Shaping a minibinder against flagellar FliJ

A lysine stood out on the helical face of the target, the flagellar FliJ protein from Peptococcaceae. It offered a binder both a positive charge to pair with and a long hydrocarbon stem to lean on. Nothing described here was made or assayed; all structures and binding effects were computed.

The target sequence: MAGFRFRLEQVLNHRRMEEKKAKDELTLARAEQQKAVNALEAARQMLQQSLNAADETGRLDLQQALNGFFFREQLSAKVLKLQENLKKAARAVEEKKNRLILARQKTMVLEKLKEKQKEEFVYLENLEEQKQIDELALAMFIRNKDETM

The starting minibinder, 67 residues long: PDDDEFFELVDIILEFFIKHFDDSFDDGSEDSDELYEEFQKFIDALEENFPDESDILEDFRDFIEDL

Predicted starting complex, target first:
Amino acid sequence: MAGFRFRLEQVLNHRRMEEKKAKDELTLARAEQQKAVNALEAARQMLQQSLNAADETGRLDLQQALNGFFFREQLSAKVLKLQENLKKAARAVEEKKNRLILARQKTMVLEKLKEKQKEEFVYLENLEEQKQIDELALAMFIRNKDETM
Amino acid sequence: PDDDEFFELVDIILEFFIKHFDDSFDDGSEDSDELYEEFQKFIDALEENFPDESDILEDFRDFIEDL
């Protein structure tokens, strides 16, 4: 049977694959962003806990006070690095999001073209079927008329 | 071997479409008529550079007329 064939089906399938890749990349970028958020929040919480502990003890020997100071300085530097890593992860998410939007738009144009061509094909096929039904009905009417004679 | 050229041609048309026809044309403005003429010139130029792909180019011409 000569059914509907879309000339650009191979291109449409390629665009669907590219769209899926873009979705997967966005999902991975969002997971990396969440990891960066969690790491930053954990480091901030550790810094706050260290500050609270220093206030409560109040009177430590000099070596313990210096060790606590250096720990908090290292942790503060880590927070700054984690803030920068989060900025990078956020930019990556935005980039992948824009890539997905474009990939989806290309797929949608081809899907709309295919849908339009399929609707026209079905319409023309229905017109041909109705024409054949009408021709059969006329032939049967003519045959019945001749038989009554 | 000609598959890369074929996919590239379709990609060029899709990018033009997205850039210029992303909005709906149901308001019937004069701007949409001018954009339709730009699309026709664009397709005519592509047909000169890709004469063997006229069937594809006609598909997109018909598509834009129904929008």
């Amino acid at each position: 049977m000569a059914g509907f064939r879309f000339r650009l089906e191979q291109v449409l399938n390629h665009r669907r694959m590219e769209e899926k890749k873009a979705k997967d990349e966005l999902t991975l970028a969002r997971a990396e962003q969440q990891k960066a958020v969690n790491a930053l929040e954990a480091a901030r919480q550790m810094l706050q806990q260290s500050l609270n502990a220093a206030d409560e003890t109040g009177r430590l020997d000099l070596q313990q006070a210096l060790n606590g100071f250096f720990f908090r300085e290292q942790l503060s530097a880590k927070v700054l690095k984690l803030q920068e890593n989060l900025k990078k992860a956020a930019r990556a998410v935005e980039e992948k999001k824009n890539r997905l939007i474009l990939a989806r738009q290309k797929t949608m144009v081809l899907e709309k073209l295919k849908e339009k061509q399929k609707e026209e094909f079905v319409y023309l096929e229905n017109l041909e079927e109705q024409k054949q039904i009408d021709e059969l009905a006329l032939a049967m009417f003519i045959r019945n008329k001749d038989e009554t004679m | 071997p000609d598959d890369d050229e074929f996919f590239e041609l379709v990609d060029i048309i899709l990018e033009f479409f997205i850039k210029h026809f992303d909005d709906s044309f149901d308001d019937g403005s004069e701007d949409s008529d001018e954009l339709y003429e730009e699309f026709q010139k664009f397709i005519d130029a592509l047909e000169e550079n890709f004469p063997d792909e006229s069937d594809i180019l006609e598909d997109f011409r018909d598509f834009i007329e129904d929008l």

That lysine was target Lys106, and it paired with Asp11 and Glu15 on the binder's first helix. Nearby, target Leu8, Val11, Val109, Leu110 and Leu113 formed a greasy patch, which the binder covered with its first and third helices. Each step applied a set of swaps to the reference, meaning the best binder so far.

Step one combined Asp11Thr, Phe60Tyr and Phe63Leu. Asp11 had formed salt bridges with target Arg15 and Lys106. On the third helix, Phe60 had rested on target Leu8 and Leu113, and Phe63 on Lys112, Leu113 and Lys116. Predicted affinity decreased sharply, and no reliable bound arrangement emerged. The lost charge, the added hydroxyl or the missing ring could each have been responsible.

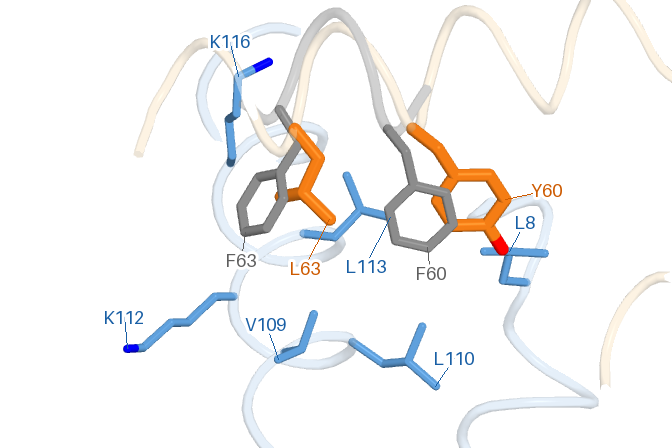
Phe63Leu and Phe60Tyr overlaid on the earlier pose near target Leu8, Leu113 and Lys116, with old side chains gray, new ones orange and target residues blue. Only one of the repeated predictions is pictured each time, with dashes for its possible hydrogen bonds; the discussion ignores those that don't recur across predictions.

Step two tried Phe6Ala, Leu14Ile and Phe63Gln. On the first helix, Phe6 had touched target Leu8 and Val11, and Leu14 had nestled among Lys106, Val109 and Leu110, while Phe63 lay over target Leu113. The variant underperformed badly in silico and could not be placed with confidence. Removing two large nonpolar side chains while reshaping a central one probably cost too much packing.

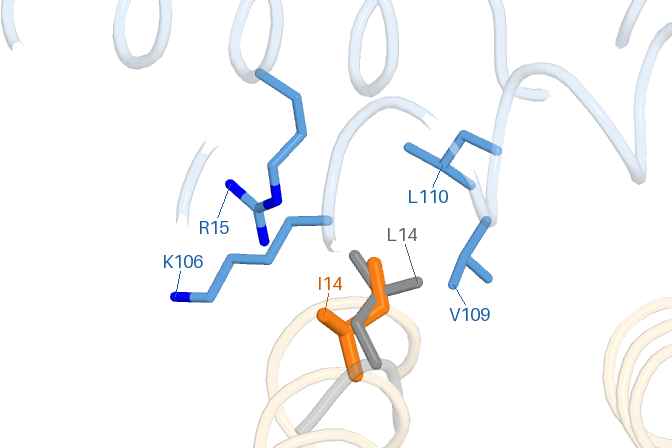
Leu14Ile beside target Arg15, Lys106, Val109 and Leu110.

Step three brought Ile18Val, Asp22Arg and Phe60Met. Ile18, on the first helix, had met target Leu102, Gln105 and Lys106, the loop residue Asp22 had no lasting partner, and Phe60 had spanned target Leu8 and Leu113. Predicted affinity was far lower, with the binding geometry left uncertain. Flexible methionine may have replaced the flat ring poorly, or arginine may have been unwelcome near so positive a surface.

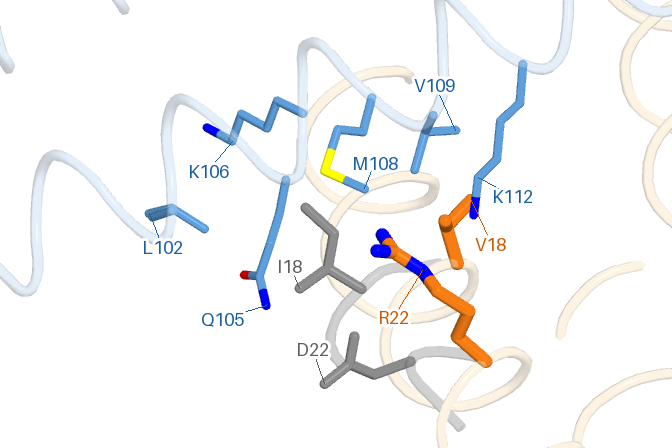
Ile18Val and Asp22Arg overlaid on the earlier pose, near target Leu102, Gln105, Lys106 and Lys112.

In step four the swaps were Phe7Ile, Glu15Asp and Glu58Gln. Phe7, on the first helix, had touched target Val11, Glu15 had both leaned on and paired with Lys106, and Glu58, on the third helix, had no regular contact. This design outperformed the start in silico and became the reference. Ile7 reached target His14 as well as Val11, and Asp15 kept the salt bridge. Binder Val10 picked up target Leu8 and Leu110, while binder Phe6 lost its contacts. The smaller side chains may have let the first helix settle differently.

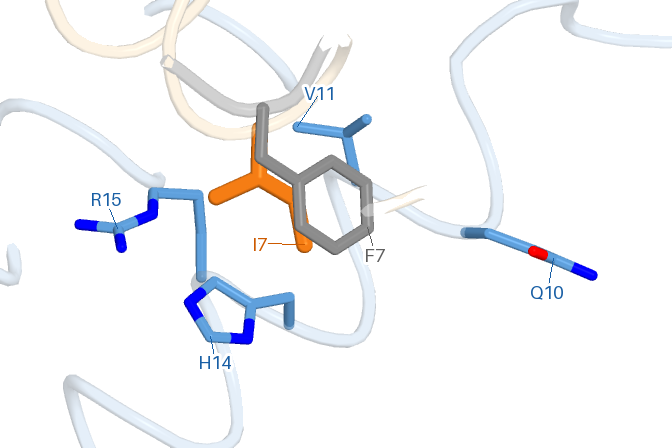
Phe7Ile among target Gln10, Val11, His14 and Arg15.

Step five made Phe25Val, Asp55Tyr and Ile56Glu. Phe25 sat in a loop without a stable target contact; on the third helix, Asp55 had touched target Arg7, and Ile56 target Leu8. Predicted affinity decreased. Tyr55 still met Arg7, and Glu56 met both Arg7 and Leu8, while binder Phe6 regained its contacts and Val10 lost its new ones. Putting a carboxylate against the target's leucine was a plausible cost.

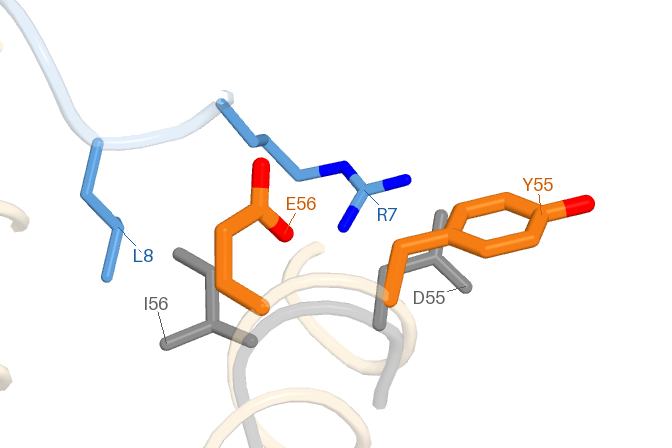
Ile56Glu and Asp55Tyr next to target Arg7 and Leu8.

Step six introduced Asp27Pro in a loop, Leu35Val in the second helix, and Ile56Val. Of the old residues, only Ile56 had consistently engaged the target, at Leu8. Predicted affinity was higher, and all three swaps were carried forward. Val56 touched target Arg7 and Leu8, and binder Phe6 again gained contacts as Val10 lost some. Step five had shown the same shifts, so they did not explain the gain. Keeping position 56 nonpolar, or stiffening the loop with proline, may have mattered.

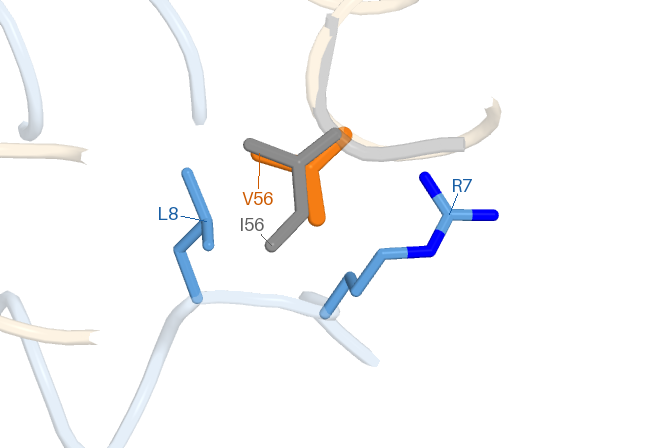
Ile56Val with target Arg7 and Leu8.

Leu14Glu, Ile18Val and Leu57Ile made up step seven. Leu14 by now touched target Arg15 along with Lys106, Val109 and Leu110. Ile18 lay against target Leu102, Gln105 and Lys106, and Leu57, on the third helix, had no steady partner. The variant underperformed the reference by a wide margin in silico. Glu14 formed a salt bridge with Arg15 but lost Val109, and Val18 lost Lys106. The new ion pair probably could not repay the cost of bringing charge into the greasy patch.

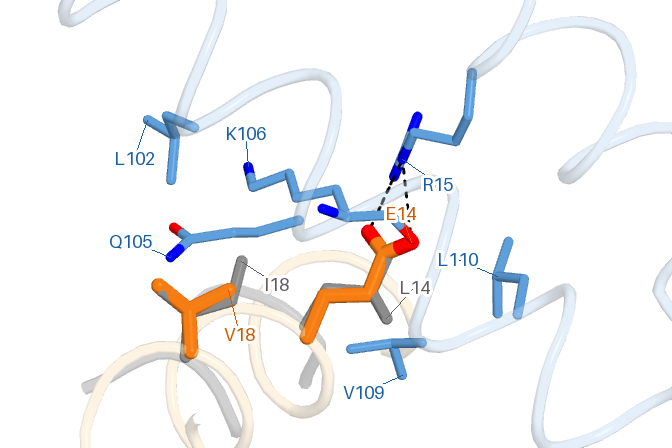
Leu14Glu and Ile18Val facing target Arg15, Leu102, Lys106 and Val109.

Step eight combined Asp3Phe, Ile7Gln and Phe60Leu. Asp3, early in the first helix, had only grazed target Gln10, Ile7 had rested on His14, and Phe60 on Leu8 and Leu113. Predicted affinity was much lower, and the complex had no trustworthy geometry. Suspicion again fell on changing Phe60, though the other swaps could have contributed.

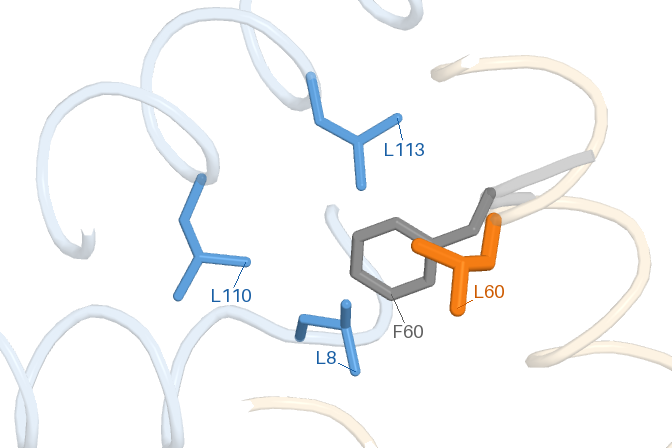
Phe60Leu overlaid on the earlier pose, with target Leu8, Leu110 and Leu113.

Step nine tried Asp3Trp, Asp11Glu and Asp66Glu. Asp3 had brushed target Gln10, and Asp11 had bridged Arg15 and Lys106. Asp66, late in the third helix, had paired with target Lys116, close to the like charge of Glu120. A large decrease in predicted affinity followed. Yet Trp3 lay against target Gln10 and Val11, and both glutamates kept the salt bridges, so the contacts did not account for the result.

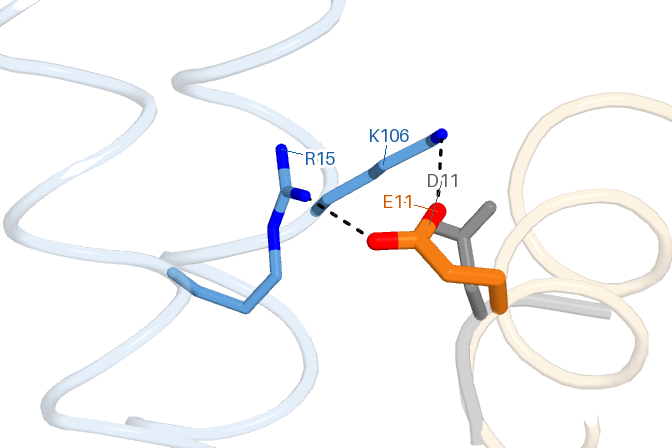
Asp11Glu alongside target Arg15 and Lys106.

Step ten put Asp11Glu together with Phe6Tyr and Phe17Leu. Asp11 had its usual partners, Phe6 had covered target Leu8 and Val11, and Phe17, also on the first helix, had covered Val109. Predicted affinity was essentially unchanged, and the reference stayed. Tyr6 kept only Leu8, Leu17 scarcely reached Val109, and Glu11 held its salt bridges. Binder Val10 regained target Leu8 and Leu110, perhaps in compensation. Glutamate at position 11 now seemed unlikely to explain step nine alone.

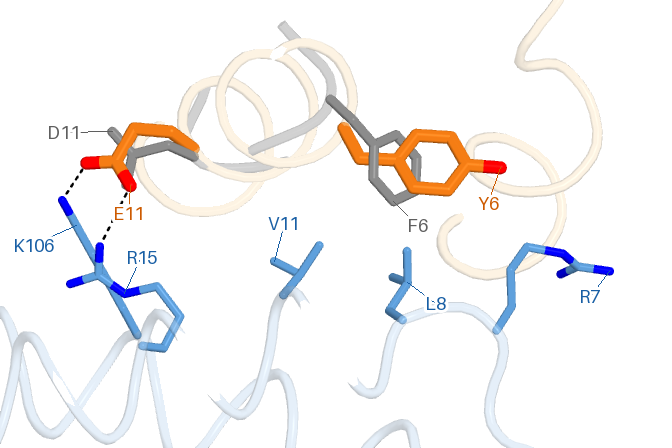
Asp11Glu and Phe6Tyr near target Leu8, Val11, Arg15 and Lys106.

In step eleven came Asp3Glu, Asp55Pro and Phe63Thr. Asp3 had skimmed target Gln10, Asp55 had touched Arg7, and Phe63 had stretched over Lys112, Leu113 and Lys116. In silico, the design underperformed severely. Glu3 remained marginal, Pro55 made a backbone hydrogen bond with target Arg7, and Thr63 hardly reached Leu113 or Lys116. Threonine was probably too small to replace the ring, though proline might also have disturbed the helix.

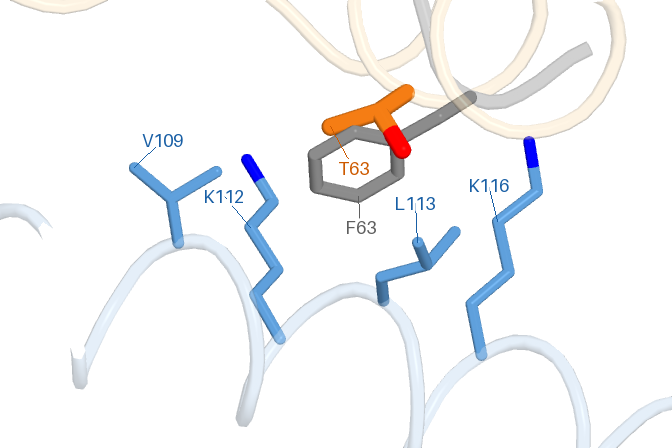
Phe63Thr opposite target Val109, Lys112, Leu113 and Lys116.

Step twelve made Phe6Leu, Leu14Asp and Asp59Thr. Phe6 had touched target Leu8 and Val11, and Leu14 had sat against Val109, Leu110 and their basic neighbours. Asp59, on the third helix, had a salt bridge to target Arg7 and a hydrogen bond to Gln117. Predicted affinity decreased steeply, with no dependable placement on the target. An acid at position 14 was again a likely cause, possibly compounded by removing the charge at 59.

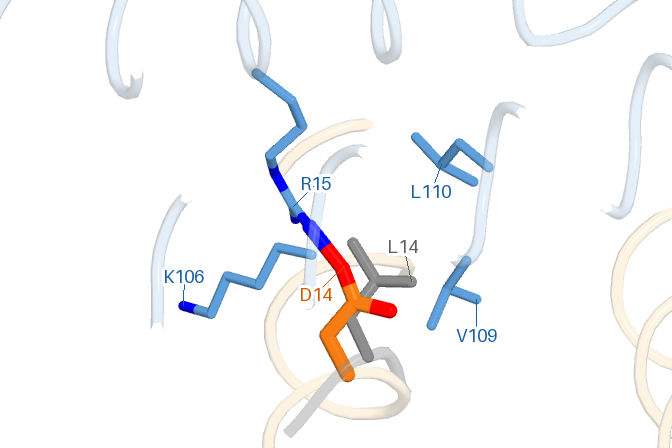
Leu14Asp amid target Arg15, Lys106, Val109 and Leu110.

Step thirteen brought Ile7Leu, Leu14Phe and Phe17Trp. Ile7 had leaned on target His14, Leu14 had occupied its central niche, and Phe17 had shared target Val109 with it. Predicted affinity was far lower, and the binding mode was unresolved. All three replacements were hydrophobic, so shape was the likelier problem, with the larger rings perhaps crowding the helices apart.

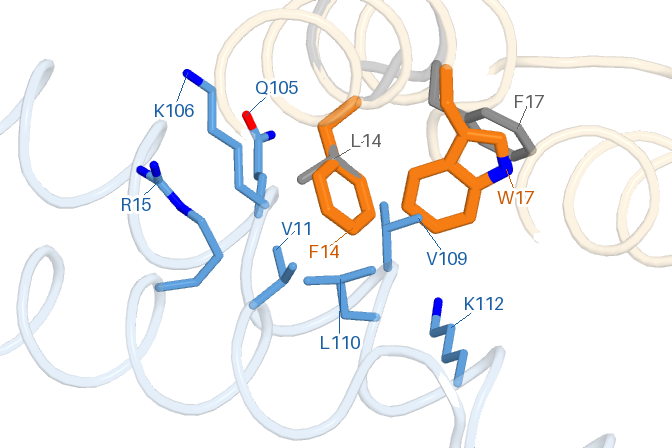
Leu14Phe and Phe17Trp overlaid on the earlier pose, near target Lys106, Val109 and Leu110.

Step fourteen combined Phe6Leu, Phe17Ile and Ile18Val. Phe6 had met target Leu8 and Val11, Phe17 had met Val109, and Ile18 had met Leu102, Gln105 and Lys106. Predicted affinity increased, making this the new reference. Each smaller side chain kept its predecessor's partners. Binder Val10 gained target Leu8 and Leu110, and binder Phe60 also reached Leu110, although Phe63 let go of target Lys116. Trimming the first helix may have allowed a snugger fit, but no single swap could be credited.

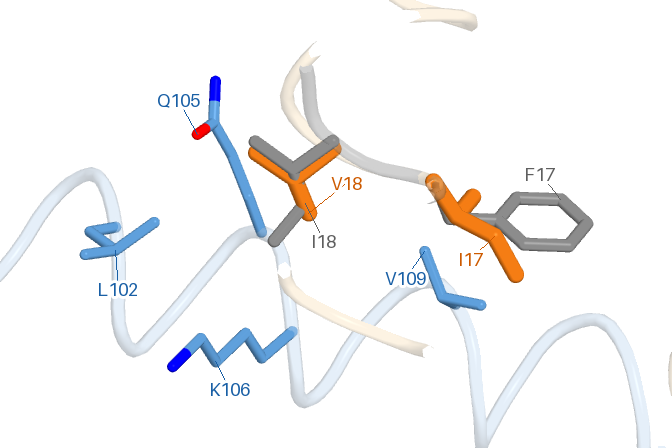
Ile18Val and Phe17Ile beside target Leu102, Gln105, Lys106 and Val109.

Ile7Asp, Leu14Met and Phe60His followed in step fifteen. Ile7 had been touching target Val11 and His14, Leu14 its usual niche, and Phe60 target Leu8, Leu110 and Leu113. The variant greatly underperformed in silico, yielding no convincing complex. Polar groups at positions 7 and 60 probably suited those largely nonpolar partners poorly, and methionine's own effect could not be separated out.

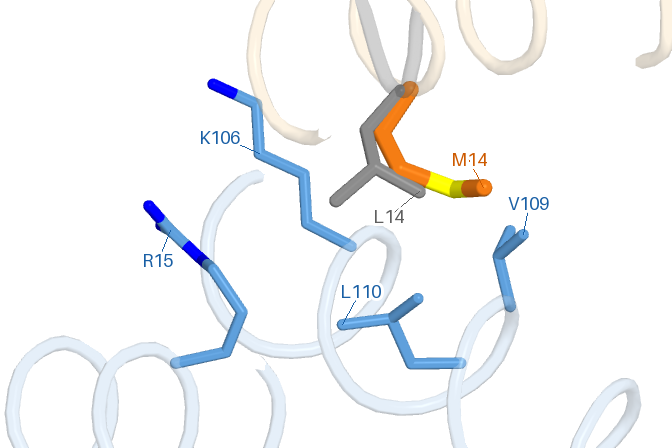
Leu14Met overlaid on the earlier pose, with target Arg15, Lys106, Val109 and Leu110.

Step sixteen tried Asp3Met, Ile7Val and Asp11Glu. Asp3 had just reached target Gln10, Ile7 had covered Val11 and His14, and Asp11 had paired with Arg15 and Lys106. Predicted affinity held about level, so the reference was retained. Met3 settled on Gln10, Val7 kept only His14, and Glu11 preserved the salt bridges. Position 11 again appeared to accept either acid.

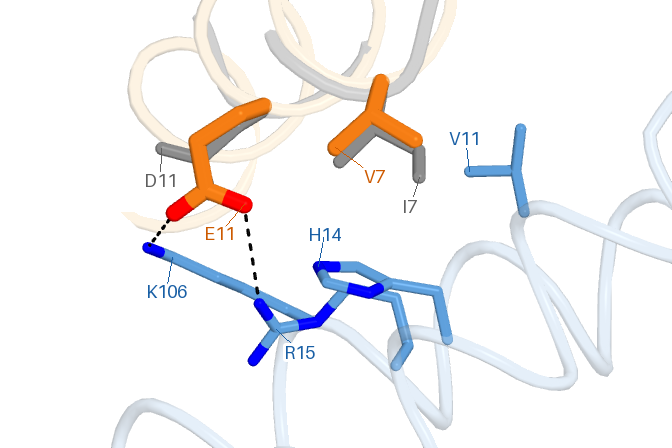
Asp11Glu and Ile7Val facing target Val11, His14, Arg15 and Lys106.

Step seventeen made Leu6Phe, Asp59Glu and Phe63Arg. Leu6 had touched target Leu8 and Val11, Asp59 had engaged Arg7 and Gln117, and Phe63 had lain on Val109, Lys112 and Leu113. Predicted affinity came out much lower. Phe6 kept the same partners, while Glu59 held Gln117 but ceded the Arg7 salt bridge to binder Asp55. Arg63 touched target Leu113 and Gln117 and paired with Glu120, leaving Val109 and Lys112, and binder Val10 lost target Leu8 and Leu110. New polar contacts apparently did not make up for the lost packing.

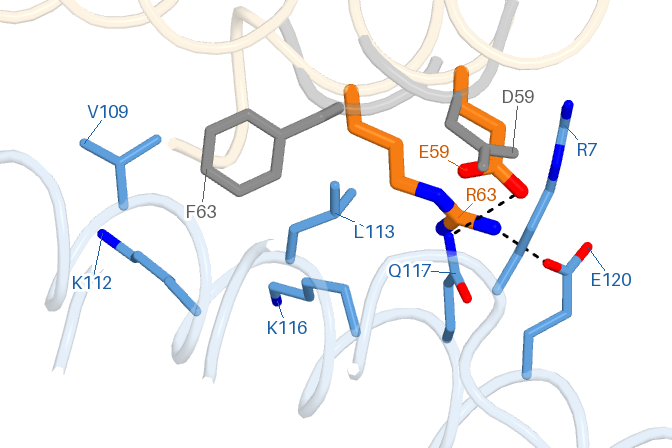
Phe63Arg and Asp59Glu with target Arg7, Leu113, Gln117 and Glu120.

The best design overall was the one from step fourteen, whose predicted affinity was far higher than the start's and whose interface was modelled with confidence. It carried Phe6Leu, Phe7Ile, Glu15Asp, Phe17Ile, Ile18Val, Asp27Pro, Leu35Val, Ile56Val and Glu58Gln.

Its sequence: PDDDELIELVDIILDFIVKHFDDSFDPGSEDSDEVYEEFQKFIDALEENFPDESDVLQDFRDFIEDL

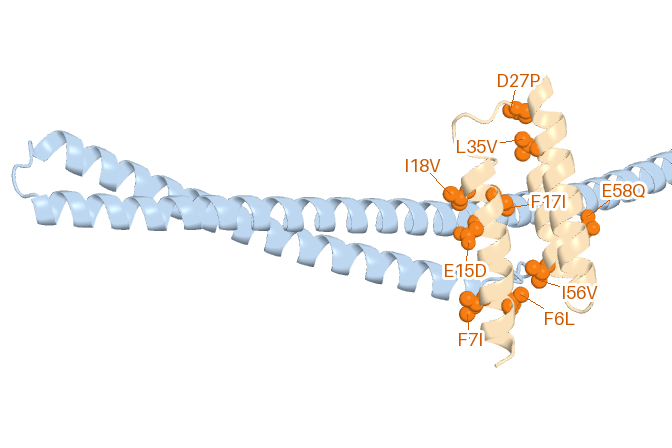
The whole final complex, with the target pale blue, the binder pale orange and side chains that differ from the start as orange spheres.

For this target, the predictions favored a nonpolar core built on three binder residues: Leu14 against target Val109 and Leu110, Phe60 against Leu8, Leu110 and Leu113, and Phe63 against Val109, Lys112 and Leu113. Every variant that altered one of them had far lower predicted affinity, though other swaps always came along. Around that core, the predictions favored modest aliphatic side chains at binder positions 6, 7, 10, 17, 18 and 56.

They also favored acids facing the target's basic rim: binder Asp11 or Glu11 for Arg15 and Lys106, Asp15 for Lys106, Asp59 for Arg7, and Asp66 for Lys116. They argued against charged or polar groups in the core, extra bulk in the middle of the first helix, and giving up a well-fitted nonpolar contact for the sake of another salt bridge.